Student: The target is a putative Fis-like DNA-binding protein from unclassified Nitrospinota.

Target sequence: MKEIHGAKDKEGCSCTFEDVLKSKLQKHLSKMKHLNNGNLYDTIINLAEEPLIRMVLDETKGNQVKASEILGLNRNTLRKKIKDLKIKVK

Starting minibinder: MKKEELEDKITKILKEFAREMAEVLYEALKEEGLPYRKAVIAAFLFMLEFSIEAIELIEEGEEEEVEEVVKRYREFLRAYLKEFKKAQ

Tutor: All the structures and outcomes we discuss are computed predictions, not laboratory measurements.

Student: The first candidate makes K38L and V40I in the binder's second helix. Lys38 has no steady contact, and Val40 rests on target Glu49. What happens?

Tutor: The pair is predicted to strengthen binding, so this becomes the parent. Ile40 reaches target Ala48 as well as Glu49, while Leu38 makes no steady contact. The extra carbon may fill space better, though neither change is tested alone.

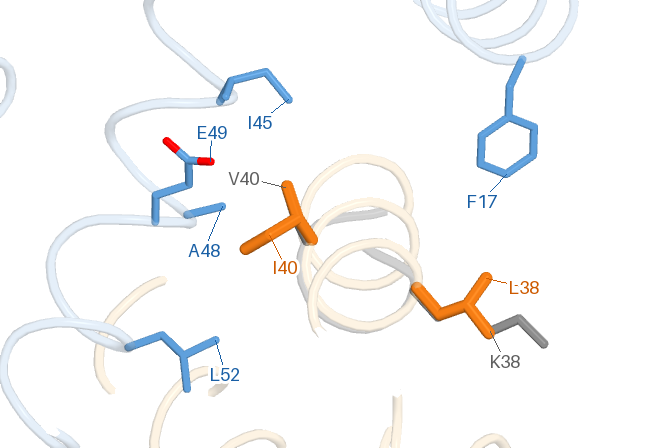
V40I and K38L near target Phe17, Ala48 and Glu49, with old side chains gray, new ones orange and target residues blue. Only one of the repeated predictions is pictured each time, with dashes for its possible hydrogen bonds; the description keeps to bonds found in a majority of the models.

Student: What about I40V, I52M and I55L? Ile40 touches target Ala48 and Glu49, Ile52 target His28 and Lys31, and Ile55 target His34.

Tutor: Predicted binding is much weaker. Val40 loses Ala48, Met52 loses Lys31, and Leu55 has no steady partner. Thinner packing at all these sites probably adds up.

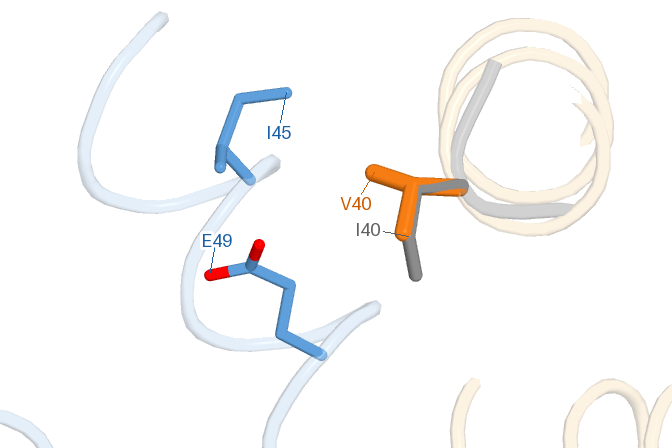
I40V near target Ile45 and Glu49, with the old binder laid onto the new pose.

Student: And E23P, in the first helix? Glu23 lies against target Met55.

Tutor: This is expected to enhance affinity, and it is carried forward. Pro23 still touches Met55, while binder Leu25 gains target Leu52 and binder Tyr26 gains target Ile70 but loses a hydrogen bond to target Glu59. Proline often disrupts helices, but here it may adjust the backbone usefully.

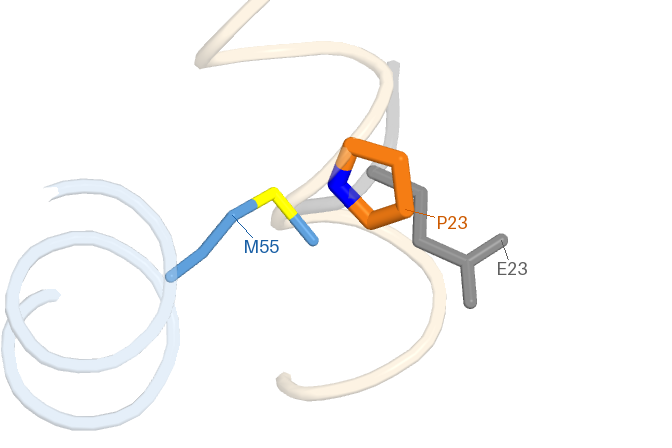
E23P beside target Met55.

Student: Next come L29I, L38H and I40W. Leu29 meets target Leu52 and Leu71, Leu38 has no steady partner, and Ile40 now sits on target Ile45 and Glu49.

Tutor: The predicted effect is strongly negative. Ile29 only grazes Leu52, His38 stays unengaged, and Trp40 meets Glu49 and Leu52. The binder shifts, pulling its Pro23 off target Met55, perhaps because tryptophan is too bulky here.

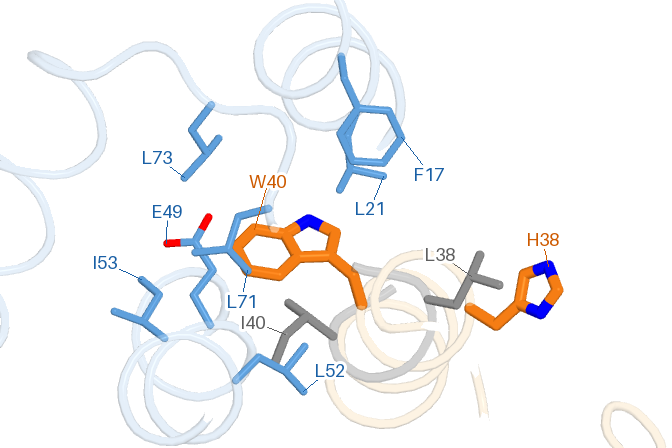
I40W and L38H near target Phe17, Glu49 and Leu52, with the old binder laid onto the new pose.

Student: How about L6K and R37K? Leu6 touches target His34, and Arg37 has no stable contact.

Tutor: Predicted binding is essentially unchanged, so the parent stays. Lys6 just brushes His34, and Lys37 finds no partner. That Leu6 contact seems to contribute little.

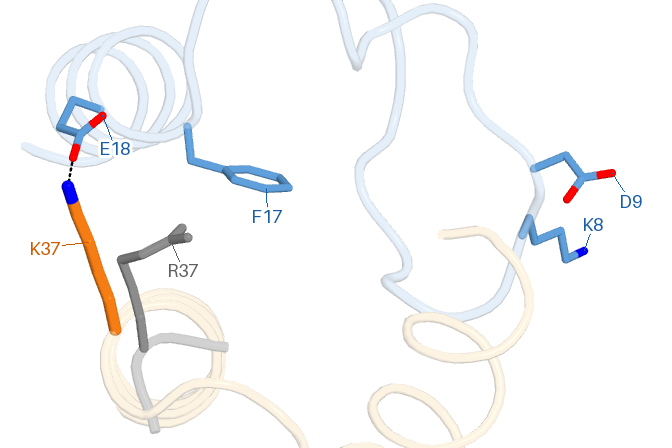
R37K near target Phe17 and Glu18.

Student: Then L29A, F44G and E56R? Leu29 lies on target Leu52 and Leu71, Phe44 on target Tyr41, Ile44 and Ile45, and Glu56 grazes target Lys31.

Tutor: These are expected to reduce affinity sharply. The binder moves, Ala29 and Gly44 barely reach the target, and Arg56 has no steady contact. Lost hydrophobic packing is a plausible cause, and glycine may also loosen the helix.

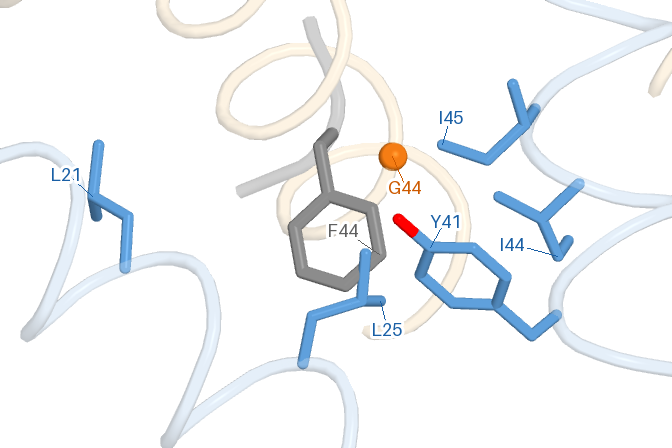
F44G near target Tyr41, Ile44 and Ile45.

Student: What do A22F and E49S do? Ala22 nestles against target Pro51 and Met55, and binder Glu49 hydrogen-bonds to target His28.

Tutor: They are predicted to weaken binding greatly, with no reliable placement of the binder. Phenylalanine may not fit alanine's space, and serine may be too short for the hydrogen bond, but both ideas are conjecture.

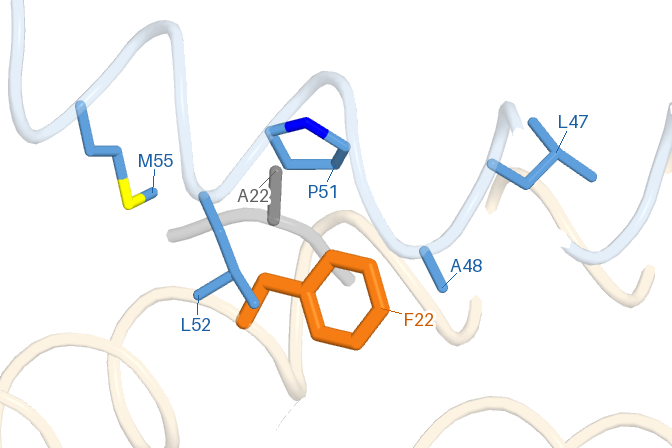
A22F near target Pro51, Leu52 and Met55.

Student: And A18D, R19K and S51T? Ala18 lightly touches target Leu47, Ala48 and Pro51, Arg19 grazes that proline too, and Ser51 meets target Met32.

Tutor: Predicted binding is far weaker, and the complex is too uncertain to read contacts from. One suspect is Asp18, since burying a charge against nonpolar residues is costly.

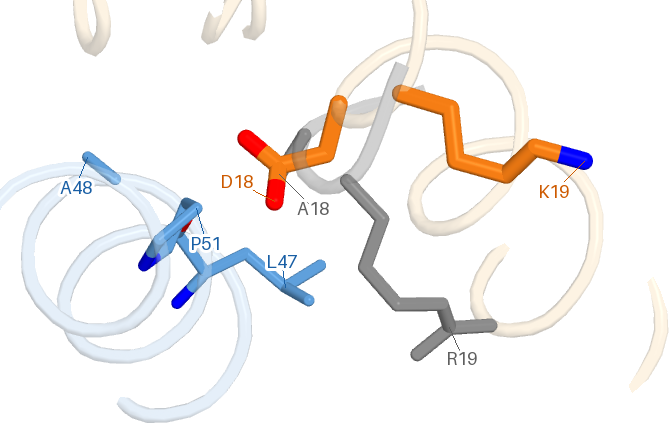
A18D and R19K near target Leu47, Ala48 and Pro51.

Student: Next are L14Q, R37M and I55L. Leu14 touches target Leu35, Arg37 has no steady partner, and Ile55 touches target His34.

Tutor: The predicted effect is negative. Gln14 meets target Leu47 instead, Leu55 moves to Leu35, and Met37 stays unengaged. Polar glutamine may suit this leucine-rich surface poorly, though the blame could be shared.

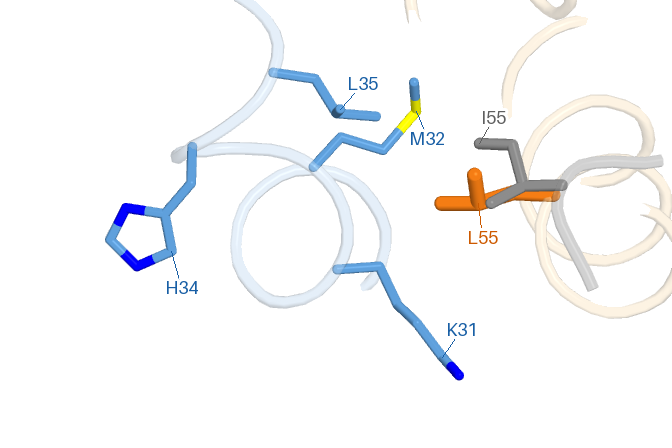
I55L near target His34 and Leu35.

Student: What about R37K, F44A and I52V? Arg37 is still unpartnered, Phe44 covers target Tyr41, Ile44 and Ile45, and Ile52 meets target His28 and Lys31.

Tutor: Expected affinity is about the same, and the parent is kept. Lys37 stays free, Ala44 skims the isoleucines, and Val52 keeps only His28. Binder Ala18 gains target Pro51 and binder Ile40 gains target Ala48, which may compensate. The ring at 44 appears dispensable.

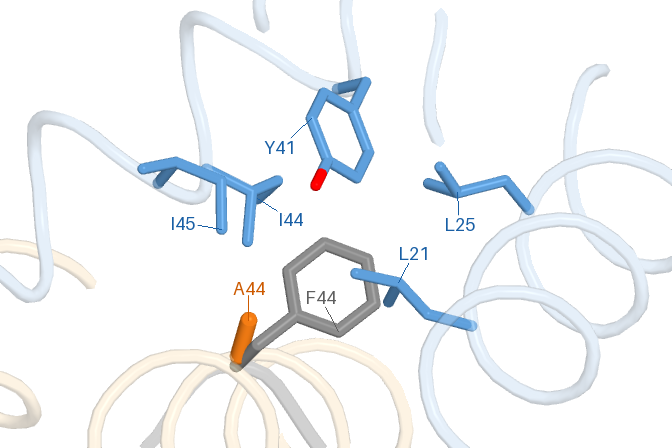
F44A near target Tyr41, Ile44 and Ile45.

Student: Now Y26L, F44A and M47Y. Tyr26 touches target Met55, Val56, Glu59 and Ile70, Phe44 sits as before, and Met47 lies on target Ile44 and Leu47.

Tutor: Predicted binding is stronger, making this the parent. Leu26 keeps Met55 and Val56, Ala44 meets target Leu21 and Ile44, and Tyr47 covers target Leu47 and Ala48. Binder Arg37 also forms a salt bridge with target Glu18. Shrinking position 44 may make room for a ring one helical turn away, but no single change can take the credit.

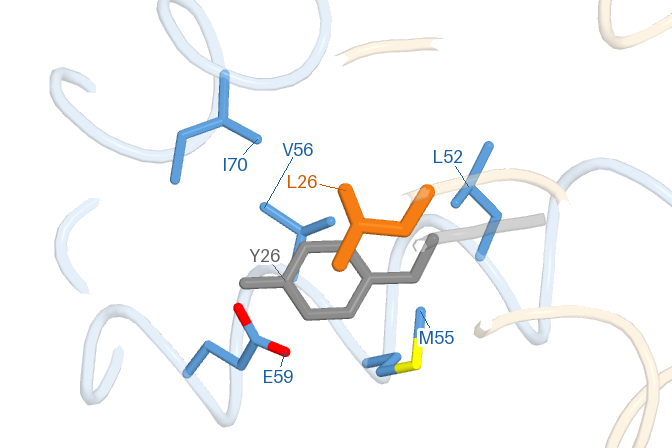
Y26L near target Met55, Val56, Glu59 and Ile70.

Student: How do L25V, Y47H and A87R fare? Binder Leu25 touches target Leu52, Tyr47 lies on target Leu47 and Ala48, and Ala87, in the third helix, grazes target Phe17.

Tutor: They are predicted to weaken binding. Val25 keeps Leu52, His47 exchanges its partners for target Ile44, and Arg87 has no steady contact. The smaller, more polar histidine may cover that nonpolar patch less well.

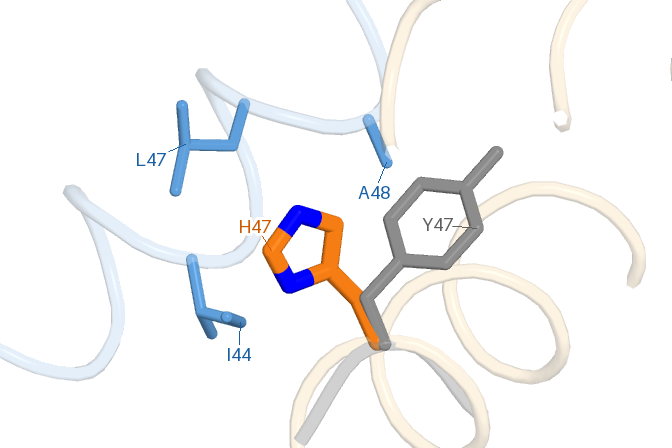
Y47H near target Ile44, Leu47 and Ala48.

Student: And A42Y alone? Ala42 has no stable contact with the target.

Tutor: It is expected to reduce affinity, even though Tyr42 reaches target Phe17. The contacts don't explain this, and they show that an added contact need not help.

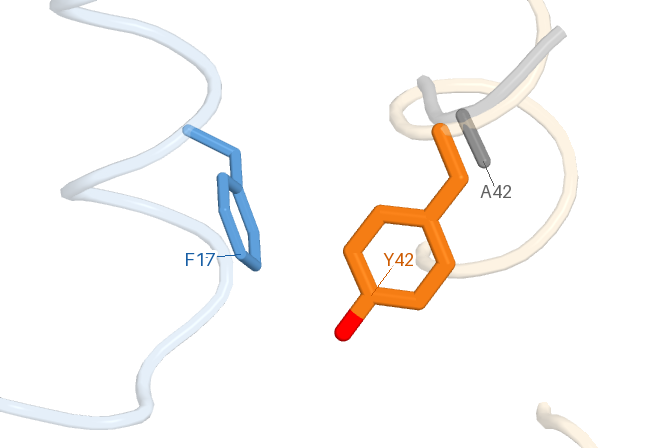
A42Y beside target Phe17.

Student: Then I41N, L45I and E49D? Ile41 touches target Phe17 and Glu18, Leu45 target Val20, Leu21 and Lys24, and binder Glu49 forms a salt bridge with that lysine.

Tutor: Predicted binding is weaker. Asp49 preserves its salt bridge, but Asn41 keeps only Phe17, and Ile45 trades Val20 and Leu21 for Phe17. Binder Arg37 also loses its bridge to Glu18. Poorer hydrophobic packing is a likely contributor.

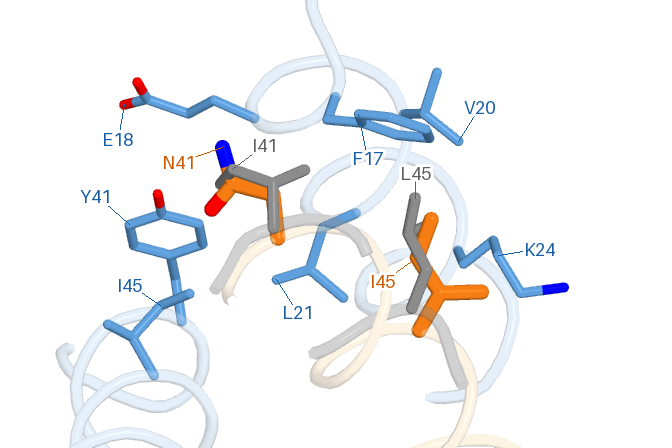
L45I and I41N near target Phe17, Val20, Leu21 and Lys24.

Student: What about I10V, R19E and V66I? Ile10 rests on target His34 and Leu35, Arg19 skims target Pro51, and Val66 has no steady contact.

Tutor: The predicted effect is negative. Val10 loses His34, Glu19 only brushes Pro51 and target Arg54, and Ile66 stays unengaged. Binder Glu59 loses its hydrogen bond to His34 too, so a looser hold on that histidine may matter.

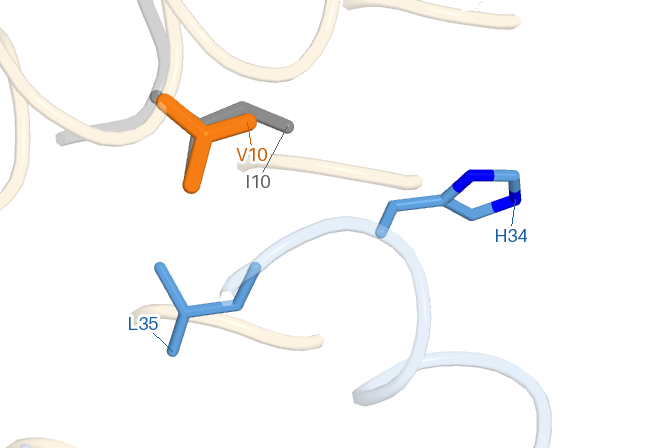
I10V near target His34 and Leu35.

Student: Next are A18V and Y36V. Ala18 touches target Leu47. Tyr36 hydrogen-bonds to target Glu49 and sits among target Leu52, Leu71, Leu73 and Lys81.

Tutor: Expected affinity falls steeply, and no trustworthy binding arrangement emerges. Valine has neither tyrosine's reach nor its hydroxyl, so an anchor may be lost. Val18 could also crowd its site.

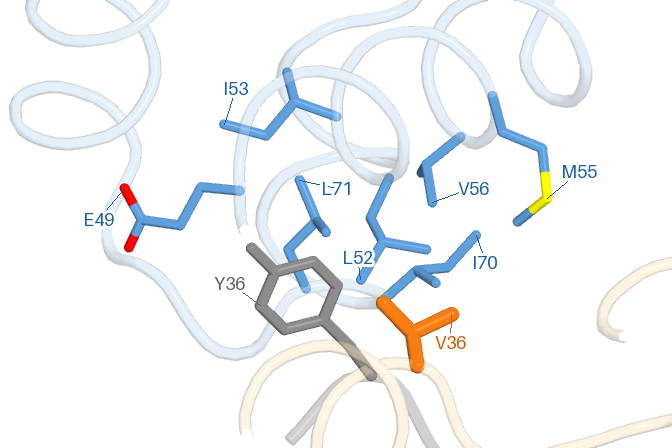
Y36V near target Glu49, Leu52 and Leu71.

Student: And R19E with I55M? Arg19 grazes target Pro51, and Ile55 now lies against target Lys31.

Tutor: Together they are predicted to weaken binding. Glu19 and Met55 keep those contacts, but binder Leu6 and Glu59 both let go of target His34, which may account for the decline.

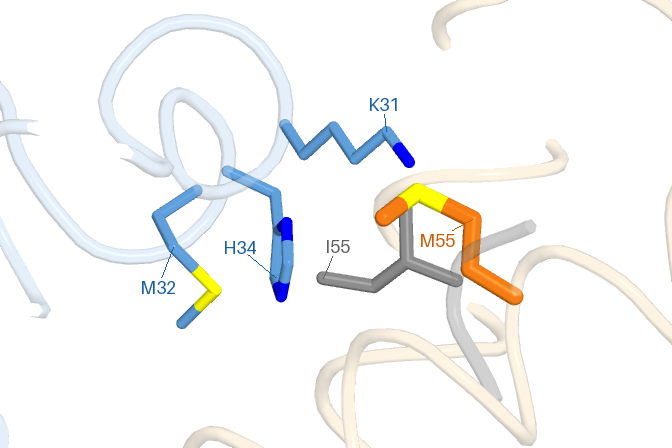
I55M near target Lys31, Met32 and His34.

Student: What does I55M do by itself, again replacing the isoleucine against target Lys31?

Tutor: Predicted binding is again weaker, so this change suffices without R19E. Met55 barely reaches target Met32, and the same His34 contacts disappear. Isoleucine's compact, branched shape may hold this end of the interface in place.

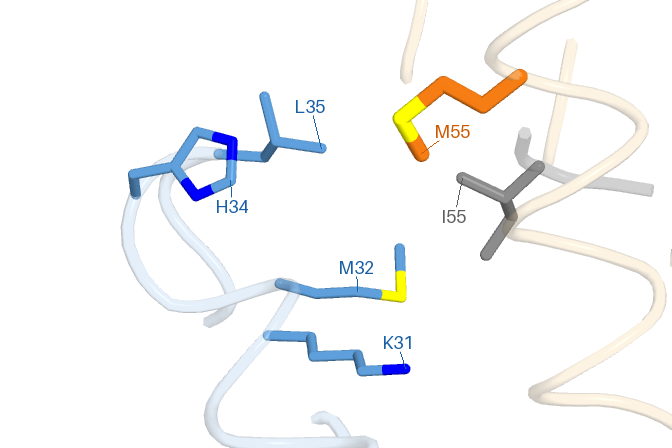
I55M near target Lys31, Met32, His34 and Leu35.

Student: What about L14F, L29P and I55S? Leu14 touches target Leu35 and Leu47, Leu29 target Leu52 and Leu71, and Ile55 target Lys31.

Tutor: The predicted effect is severely negative, and the binder cannot be placed with confidence. Pro29 might distort the first helix, Phe14 might crowd its neighbors, and Ser55 offers little nonpolar surface, but these effects cannot be separated.

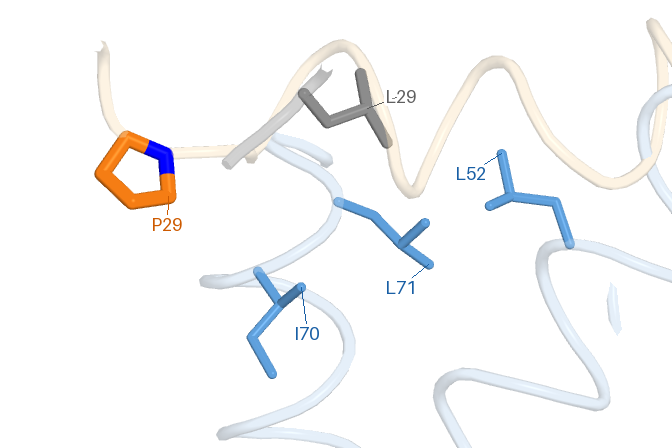
L29P near target Leu52, Ile70 and Leu71, with the variant laid onto the earlier design's pose.

Student: Which design is best overall?

Tutor: The one carrying E23P, Y26L, K38L, V40I, F44A and M47Y. Its predicted binding is far stronger than the starting design's, and its interface is modelled with confidence.

Final sequence: MKKEELEDKITKILKEFAREMAPVLLEALKEEGLPYRLAIIAAALFYLEFSIEAIELIEEGEEEEVEEVVKRYREFLRAYLKEFKKAQ

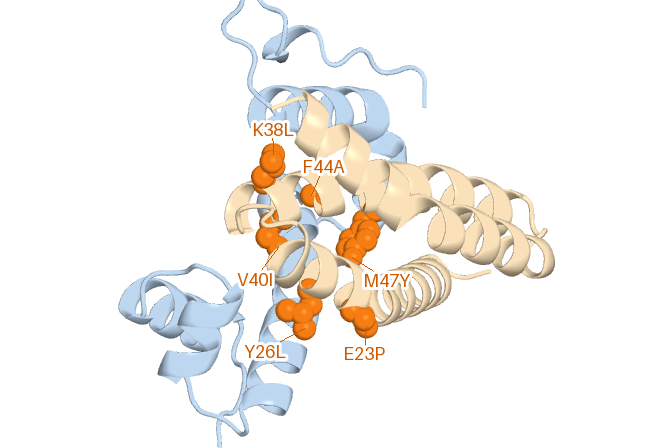
The whole final complex, with the target pale blue, the binder pale orange and side chains that differ from the start as orange spheres.

Student: So what does this target want from a binder?

Tutor: The predictions favor closely fitted, mostly nonpolar side chains along the binder's first two helices. Leu26 and Leu29 cover target Met55, Val56, Leu52 and Leu71, with Pro23 against Met55 and Tyr36 offering both a ring and a hydrogen bond to target Glu49. In the middle, they favor isoleucine at 40 and a small Ala44 alongside an aromatic Tyr47. Binder Ile41 and Leu45 cover target Phe17, Val20 and Leu21, while Ile10, Leu14 and Ile55 meet the stretch from target Lys31 to Leu35. Polar partners complete the fit: binder Arg37 with target Glu18, binder Glu49 with target Lys24, and binder Glu59 with target His34.

Student: And what should I avoid?

Tutor: The clearest predicted penalties, each seen alone, are tyrosine at 42 and methionine at 55. Evidence from grouped changes is less certain, but it argues against enlarging Ala18 or Ala22, replacing Leu29 or Tyr36, placing tryptophan at 40 or glycine at 44, and making positions 14 or 41 polar.